User: My target is a DsrE family protein from Bacillota, or possibly one domain of it, and my binder is a nanobody.

Target: MEKSNRLYILWTNADILTADKMVMMYATNSMLNQWWEEVTVIIWGATAKLVAENDLIQTKIKIAQHAGVHFSACKACVDQLGVTDKIAELGIEVMYWGEGLTNLL

Starting nanobody: DVQLVESGGGSVQAGGSLRLSCAASGRISDLATAAWFRQAPGKEREFVVAILPAFDYSSYADSVKGRFTISVDNAKDTVYLQMNSLKPEDTAVYYCAARRFEDRPGRRYGYWGLGTQVTVSS

Co-folded model of the target and the binder:
Amino acid sequence: MEKSNRLYILWTNADILTADKMVMMYATNSMLNQWWEEVTVIIWGATAKLVAENDLIQTKIKIAQHAGVHFSACKACVDQLGVTDKIAELGIEVMYWGEGLTNLL
Amino acid sequence: DVQLVESGGGSVQAGGSLRLSCAASGRISDLATAAWFRQAPGKEREFVVAILPAFDYSSYADSVKGRFTISVDNAKDTVYLQMNSLKPEDTAVYYCAARRFEDRPGRRYGYWGLGTQVTVSS
């Protein structure tokens, strides 16, 4: 059994209800409740565009960040979608996740 | 850094009320999260409630919803926990905890008080 108290959430579904009700809600509550010592949400694929363009989702991200959730966006995704500057403005780390994600799995 | 000091604990009969205070040495508005945890003898420390002062956003453990209310007084740099309809099961040491913006993202609560005892008699 993994003994790490770190959770990584790979967020790839751009549906607003899934993002709000599953990704943001669980990540925020996990940190508030200390169910996990660390929670990282990885923004991948079309999700990067949702984050850059949707005000409700941006507000939910800020709430999660205040609860202690770490957000990181796949650099290749944000560069290809042209949203890198907006993602960075939101306080979201931008890094290459190809190898990083592979090593986590 | 931030120092947190709890007060307001004591003994009360079941059904009664208590109000806990957590005084911060710095500005409460600089905290990303403020929270209350509790630990009963022989048990693991458990989450009670948290508030994100910047958003007026709070989240309660199911066992205390409807009975406990967290609030913040920015002028006094104090977090309050109003506990109503107390049950013997609420007996515990209550700890104030906090997280700052400058802390590493994804990090657990880094600042804790020493706790205040709450005892609820049946």

Where do they meet?

Advisor: Numbering each chain sequentially, without an antibody scheme, the nanobody covers two helical stretches of the target, around L32 and from K62 to A67, plus nearby loop residues Q34, E37 and G68. All structures and binding effects here are computed, so they may be mistaken.

User: The first step is L52V in CDR2, where the leucine rests against target I63, H66 and A67. Does it damage binding?

Advisor: It doesn't; predicted binding improves, making this the current lead. Valine keeps only H66, but binder T33, F55 and Y57 gain contacts with target L32, T59 and N29, respectively. The shorter side chain may let its neighbors settle closer.

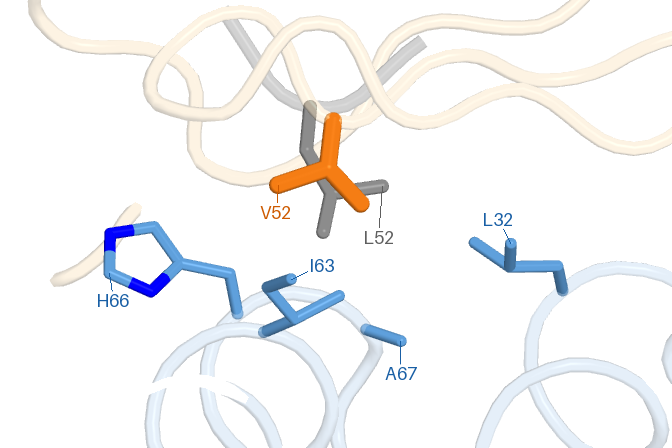
L52V beside target L32, I63, H66 and A67, with the old side chain gray, the new one orange and target residues blue. Only one of the repeated predictions is pictured each time, with dashes for its possible hydrogen bonds; the description keeps to bonds found in a majority of the models.

User: Binder F55 lies across target T59, K62, I63 and H66. Up, down or flat for F55H?

Advisor: Down, as predicted, so phenylalanine stays. Histidine retains only I63. A smaller, more polar ring probably covers this helix face less well.

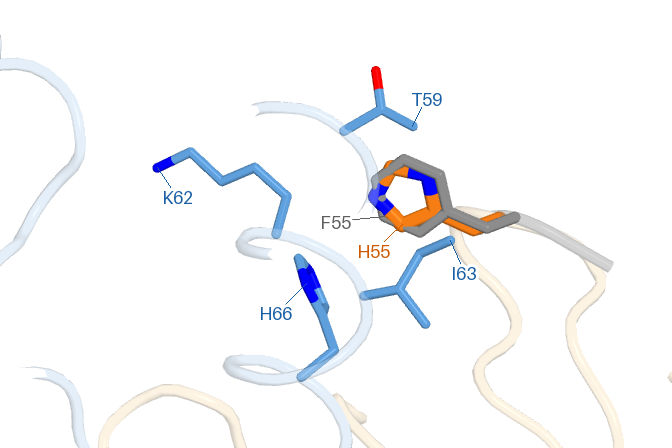
F55H with target T59, K62, I63 and H66.

User: Would A50V/R99H make a weaker binder? A50 touches target L32, and R99, in CDR3, now hydrogen-bonds to the target's H66 backbone.

Advisor: Yes, a far weaker one in the prediction. Valine still meets L32, but histidine finds no lasting partner, and binder T33 and F47 lose L32. Crowding at 50 is plausible, though the two mutations cannot be separated.

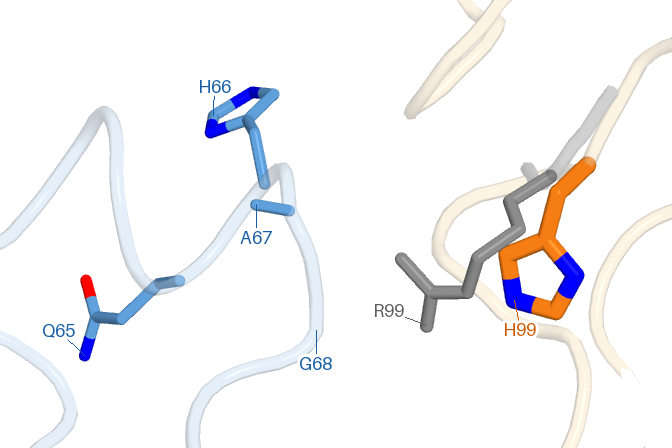
R99H with target Q65, H66, A67 and G68.

User: Assess whether S59Y harms binding. This CDR2 serine hydrogen-bonds to target N33.

Advisor: It doesn't; modelled binding is stable, and the current lead stands. Tyrosine lies against target N29, L32 and N33, perhaps offsetting the lost hydrogen bond with broader contact.

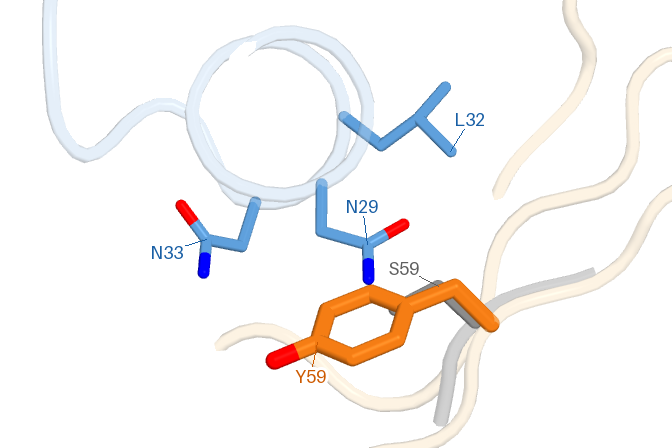
S59Y with target N29, L32 and N33.

User: In CDR1, A32 sits against target H66. Which way does A32F move binding?

Advisor: Down, by prediction. The ring reaches H66 and A67, but the nanobody repositions: binder T33 loses its hydrogen bond to the H66 backbone, and both T33 and A50 leave target L32. There seems to be too little room for a ring.

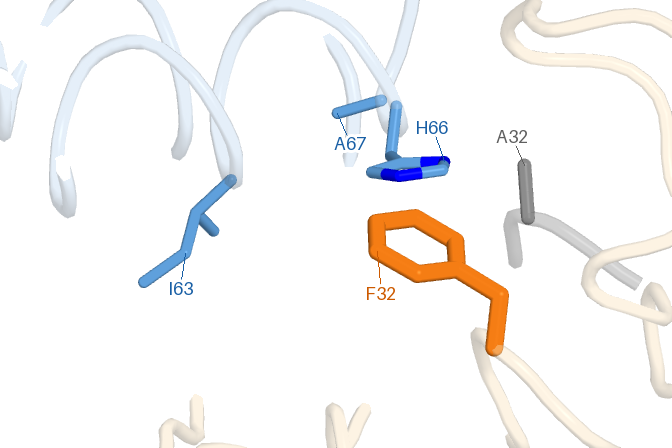
A32F with target I63, H66 and A67.

User: Binder R107, in CDR3, only grazes target M31, E37 and E38. Is R107L weaker?

Advisor: Not weaker, just equivalent in the model, so it isn't adopted. Leucine makes no persistent contact, and binder R108 loses its salt bridge to E37. Neither arginine appears to contribute much in this design.

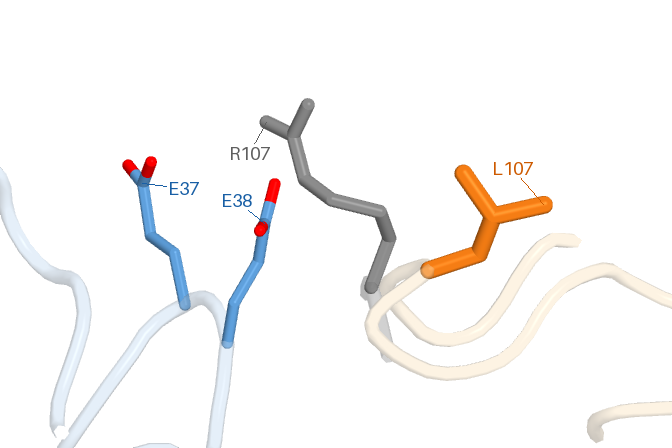
R107L with target E37 and E38.

User: Does R99M hurt, given the arginine's hydrogen bond to the target's H66 backbone?

Advisor: It doesn't; computed binding holds, and the current lead is unchanged. Methionine merely brushes H66 and A67 and has no side-chain donor, suggesting that bond is dispensable here.

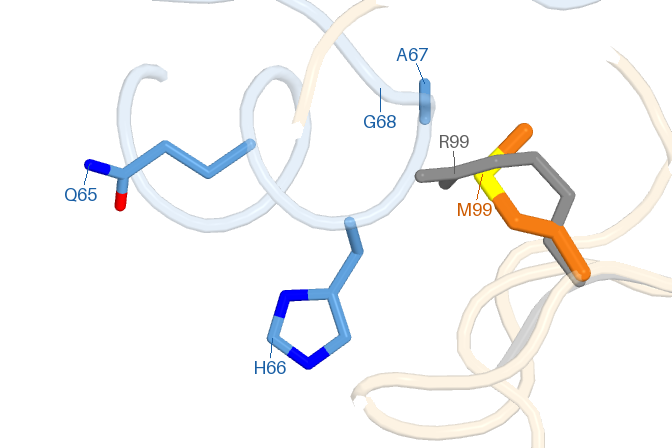
R99M with target Q65, H66, A67 and G68.

User: Up, down or flat for A32T, replacing the alanine against target H66?

Advisor: Flat in the prediction, so alanine remains. Threonine keeps the contact and adds a hydrogen bond to the H66 backbone. It apparently fits, but the bond may only repay the cost of taking its hydroxyl out of water.

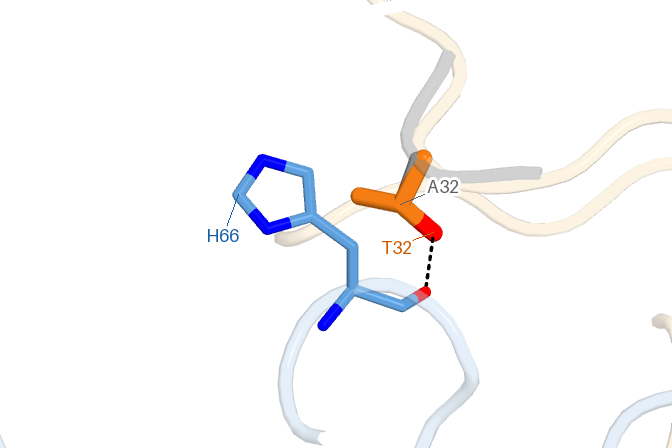
A32T with target H66.

User: Binder R108 forms a salt bridge with target E37. Does R108S weaken binding?

Advisor: No, it is predicted to be equivalent, and is not kept. Serine hydrogen-bonds to target Q34 instead. Salt bridges near solvent often add little, which may apply here.

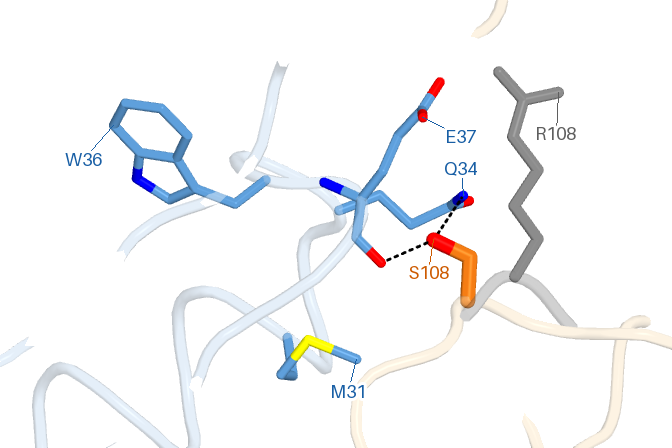
R108S with target M31, Q34, W36 and E37.

User: Assess whether Y57Q damages binding. This CDR2 tyrosine contacts target T28, L32 and I63 and hydrogen-bonds to N29.

Advisor: It doesn't; predicted binding improves, and Y57Q joins L52V in the current lead. Glutamine touches only I63. Binder F47, V52 and S59 gain target Q34, A67 and L32, respectively, while T33, R108 and Y109 lose contacts. Removing the ring may allow better seating, but the contacts don't clearly explain the gain.

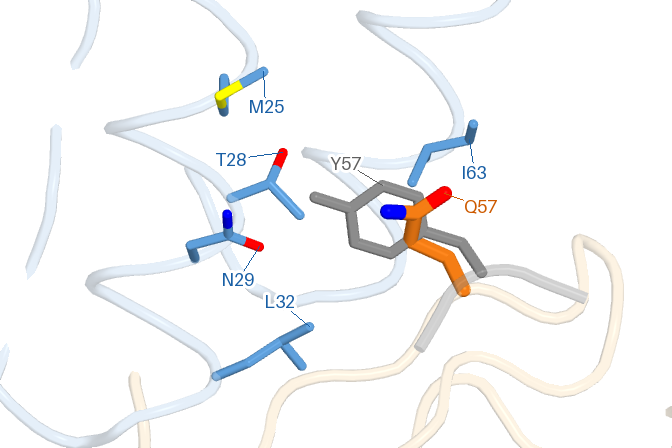
Y57Q with target M25, T28, N29, L32 and I63.

User: In CDR3, R99 bonds to the target's H66 backbone and P105 rests on target H70. Up, down or flat for R99K/P105V?

Advisor: Up, in the model, and both mutations enter the current lead. Lysine bonds to the A67 backbone, while valine only skims G68 and H70. Binder R104 gains a hydrogen bond to the Q65 backbone and contact with G68, and R107 meets target M31. The loop probably rearranges favorably, though neither mutation can be credited alone.

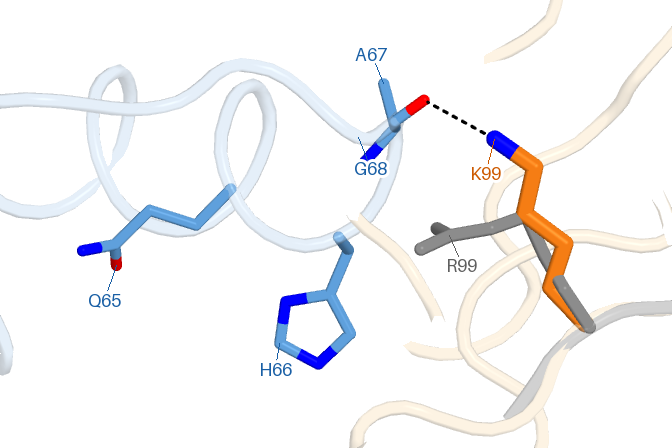
R99K with target Q65, H66, A67 and G68.

User: Binder G106 makes a backbone-to-backbone hydrogen bond with target G68. Would G106H be weaker?

Advisor: Yes, it is expected to be weaker. That bond disappears, as do those from binder T33 and K99, and histidine just grazes target M31, E37 and E38. Having no side chain likely lets glycine bring the backbones together.

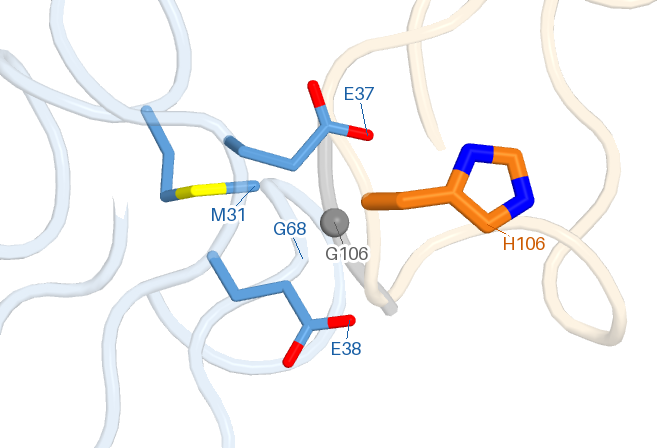
G106H with target M31, E37, E38 and G68.

User: Does A54L/V105P damage binding? A54, in CDR2, lightly touches target H66, and V105 skims G68 and H70.

Advisor: It does; predicted binding suffers. Leucine and proline remain marginal, at H66 and G68, and binder R107 loses target M31. Restoring proline might constrain the loop, but leucine could also be responsible.

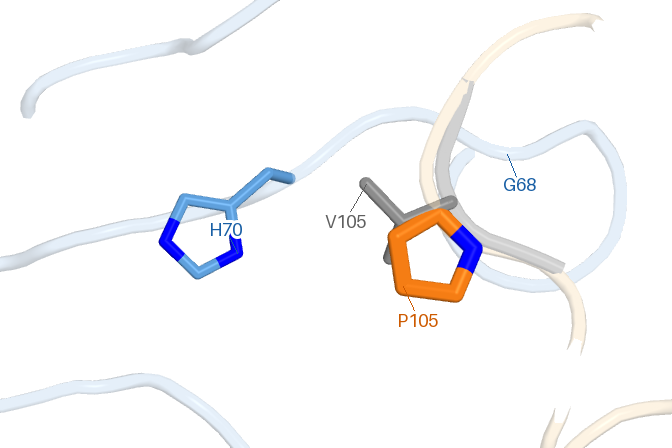
V105P with target G68 and H70.

User: Binder Y109, in CDR3, now only brushes target Q34. Up, down or flat for Y109L?

Advisor: Flat, as computed, so tyrosine stays. Leucine has no stable partner, and binder R104 and R107 lose contact with G68 and M31. Position 109 seems peripheral in this design.

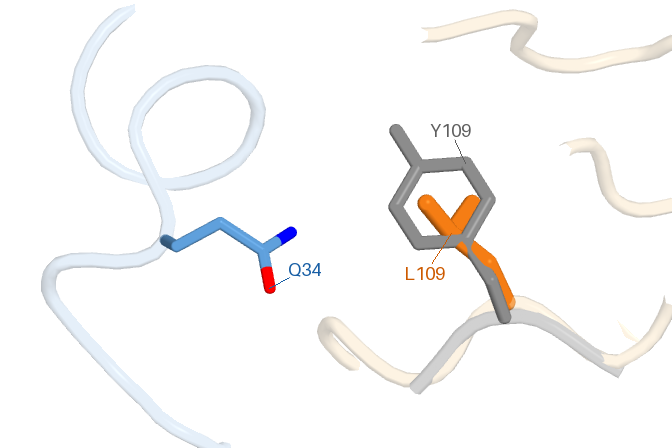
Y109L with target Q34.

User: Is A32Q/G106R a weaker binder? A32 touches target H66, and G106 pairs with the G68 backbone.

Advisor: Yes, much weaker by prediction. Glutamine bonds to the Q65 and H66 backbones and arginine forms a salt bridge with target E38, yet the G68 pairing and binder K99's bond to A67 vanish. This echoes G106H, although glutamine may share the blame.

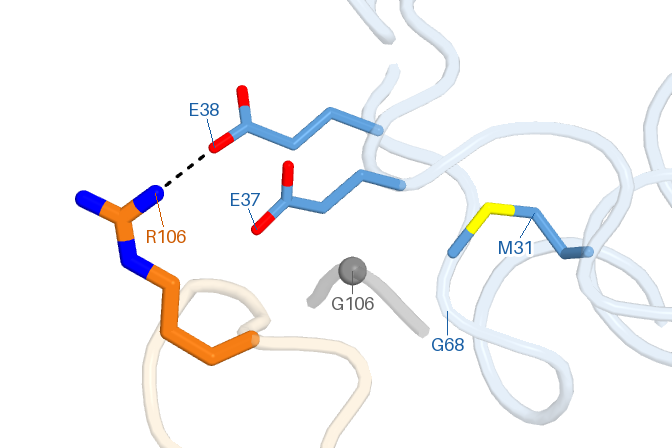
G106R with target M31, E37, E38 and G68.

User: Assess whether A32G/V105P hurts, with A32 against target H66 and V105 lightly touching G68 and H70.

Advisor: It does; modelled binding suffers. Glycine nearly loses H66. Proline rests on H70, but binder R104 loses Q65 and G68, and R107 loses M31. Both reversions to proline cost that M31 contact, hinting at a loop effect, though neither comes alone.

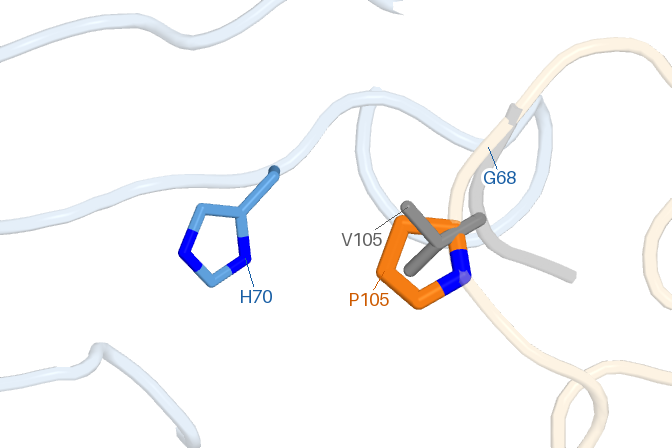
V105P with target G68 and H70.

User: Binder R104 hydrogen-bonds to the target's Q65 backbone and lies against G68. Which way does R104E go?

Advisor: Sharply down in the prediction. Glutamate holds no contact, and binder framework residues F37 and F47 lose target Q34. Carbonyls at a helix end suit a positive hydrogen-bond donor, so an acid is probably repelled.

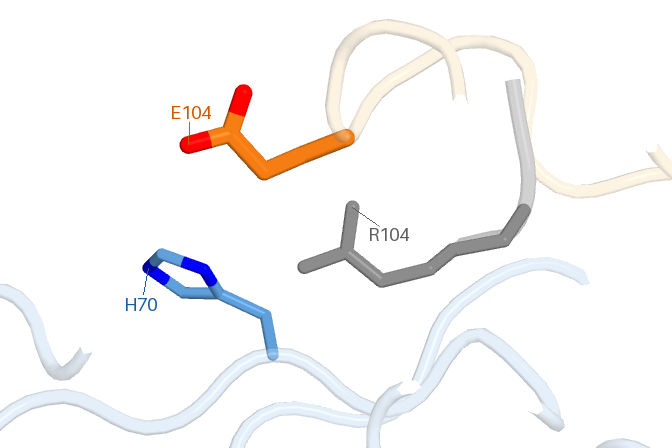
R104E near target H70, with the old binder laid onto the new pose.

User: Would A32S/R107L weaken binding? A32 touches target H66. R107 now contacts target M31, Q34, W36 and E37, with hydrogen bonds to Q34 and E37 and a salt bridge to E37.

Advisor: Yes, predicted binding is weaker. Serine adds a bond to the H66 backbone. Leucine keeps Q34, W36 and E37 but loses M31 and the salt bridge, and binder K99 and G106 lose their hydrogen bonds. R107L was neutral earlier, so the arginine may matter more once engaged, though serine's effect isn't isolated.

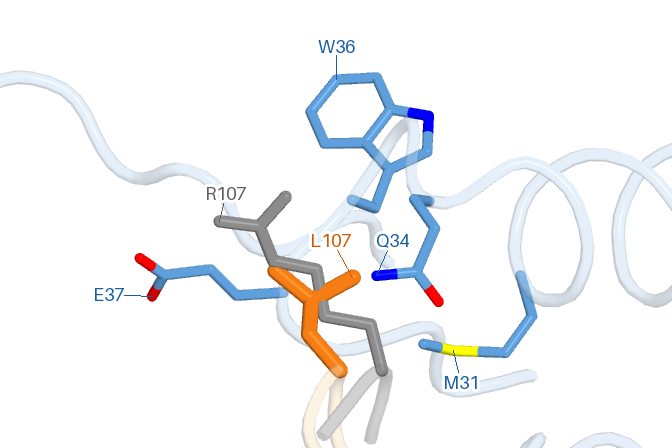
R107L with target M31, Q34, W36 and E37.

User: Does F55L/K99T damage binding? F55 covers target T59, K62, I63 and H66, and K99 bonds to the A67 backbone.

Advisor: It does; computed binding suffers greatly. Leucine gives up T59, threonine makes no lasting contact, and binder T33 loses its bond to H66. Both replacements may be too small, but their shares are unknown.

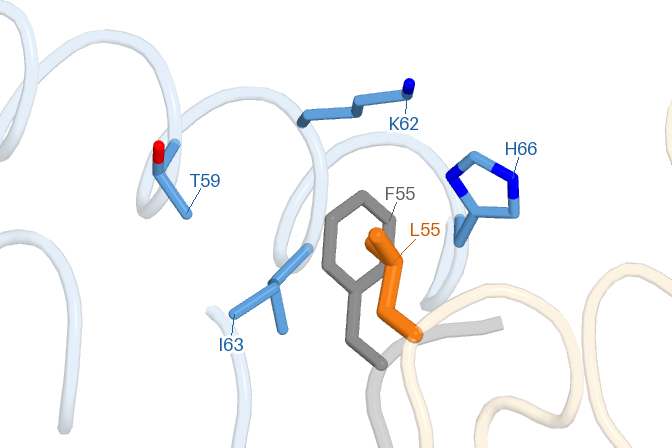
F55L with target T59, K62, I63 and H66.

User: Which design is best overall?

Advisor: The one carrying L52V/Y57Q/R99K/P105V. It is predicted to bind far better than the start, with a confidently modelled interface.

Final nanobody: DVQLVESGGGSVQAGGSLRLSCAASGRISDLATAAWFRQAPGKEREFVVAIVPAFDQSSYADSVKGRFTISVDNAKDTVYLQMNSLKPEDTAVYYCAAKRFEDRVGRRYGYWGLGTQVTVSS

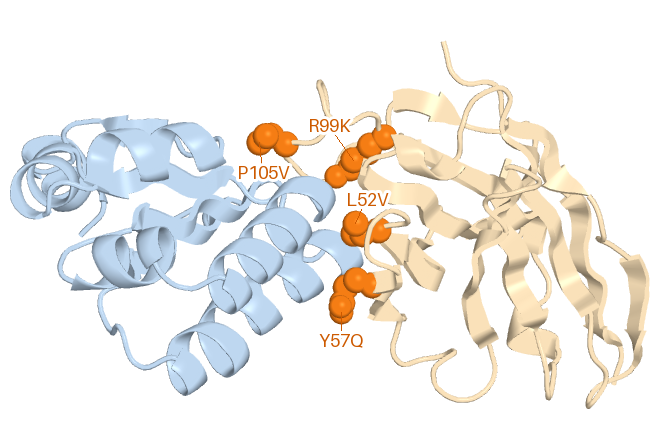
The final complex, with the target pale blue, the binder pale orange and side chains that differ from the start as orange spheres.

User: What does this target want from a binder?

Advisor: Along the target's T59 to A67 helix, the predictions favor phenylalanine at binder position 55, flanked by the more modest V52 and Q57, with alanine or threonine at 32. Binder F37, F47, A50 and S59 cover target L32 to Q34.

They also favor hydrogen bonds to the target backbone from Q65 to G68, supplied by binder R104, T33, K99 and G106. The clearest preferences there are arginine over an acid at 104 and glycine at 106. K99 and V105 are supported as a pair, and R107 appears useful once it engages target M31 to E37. Positions 59, 108 and 109 tolerate the substitutions tried.

The predictions argue against a ring at 32, histidine at 55, a negative charge at 104 and bulk at 106. Avoid pursuing extra contacts at the expense of those backbone hydrogen bonds.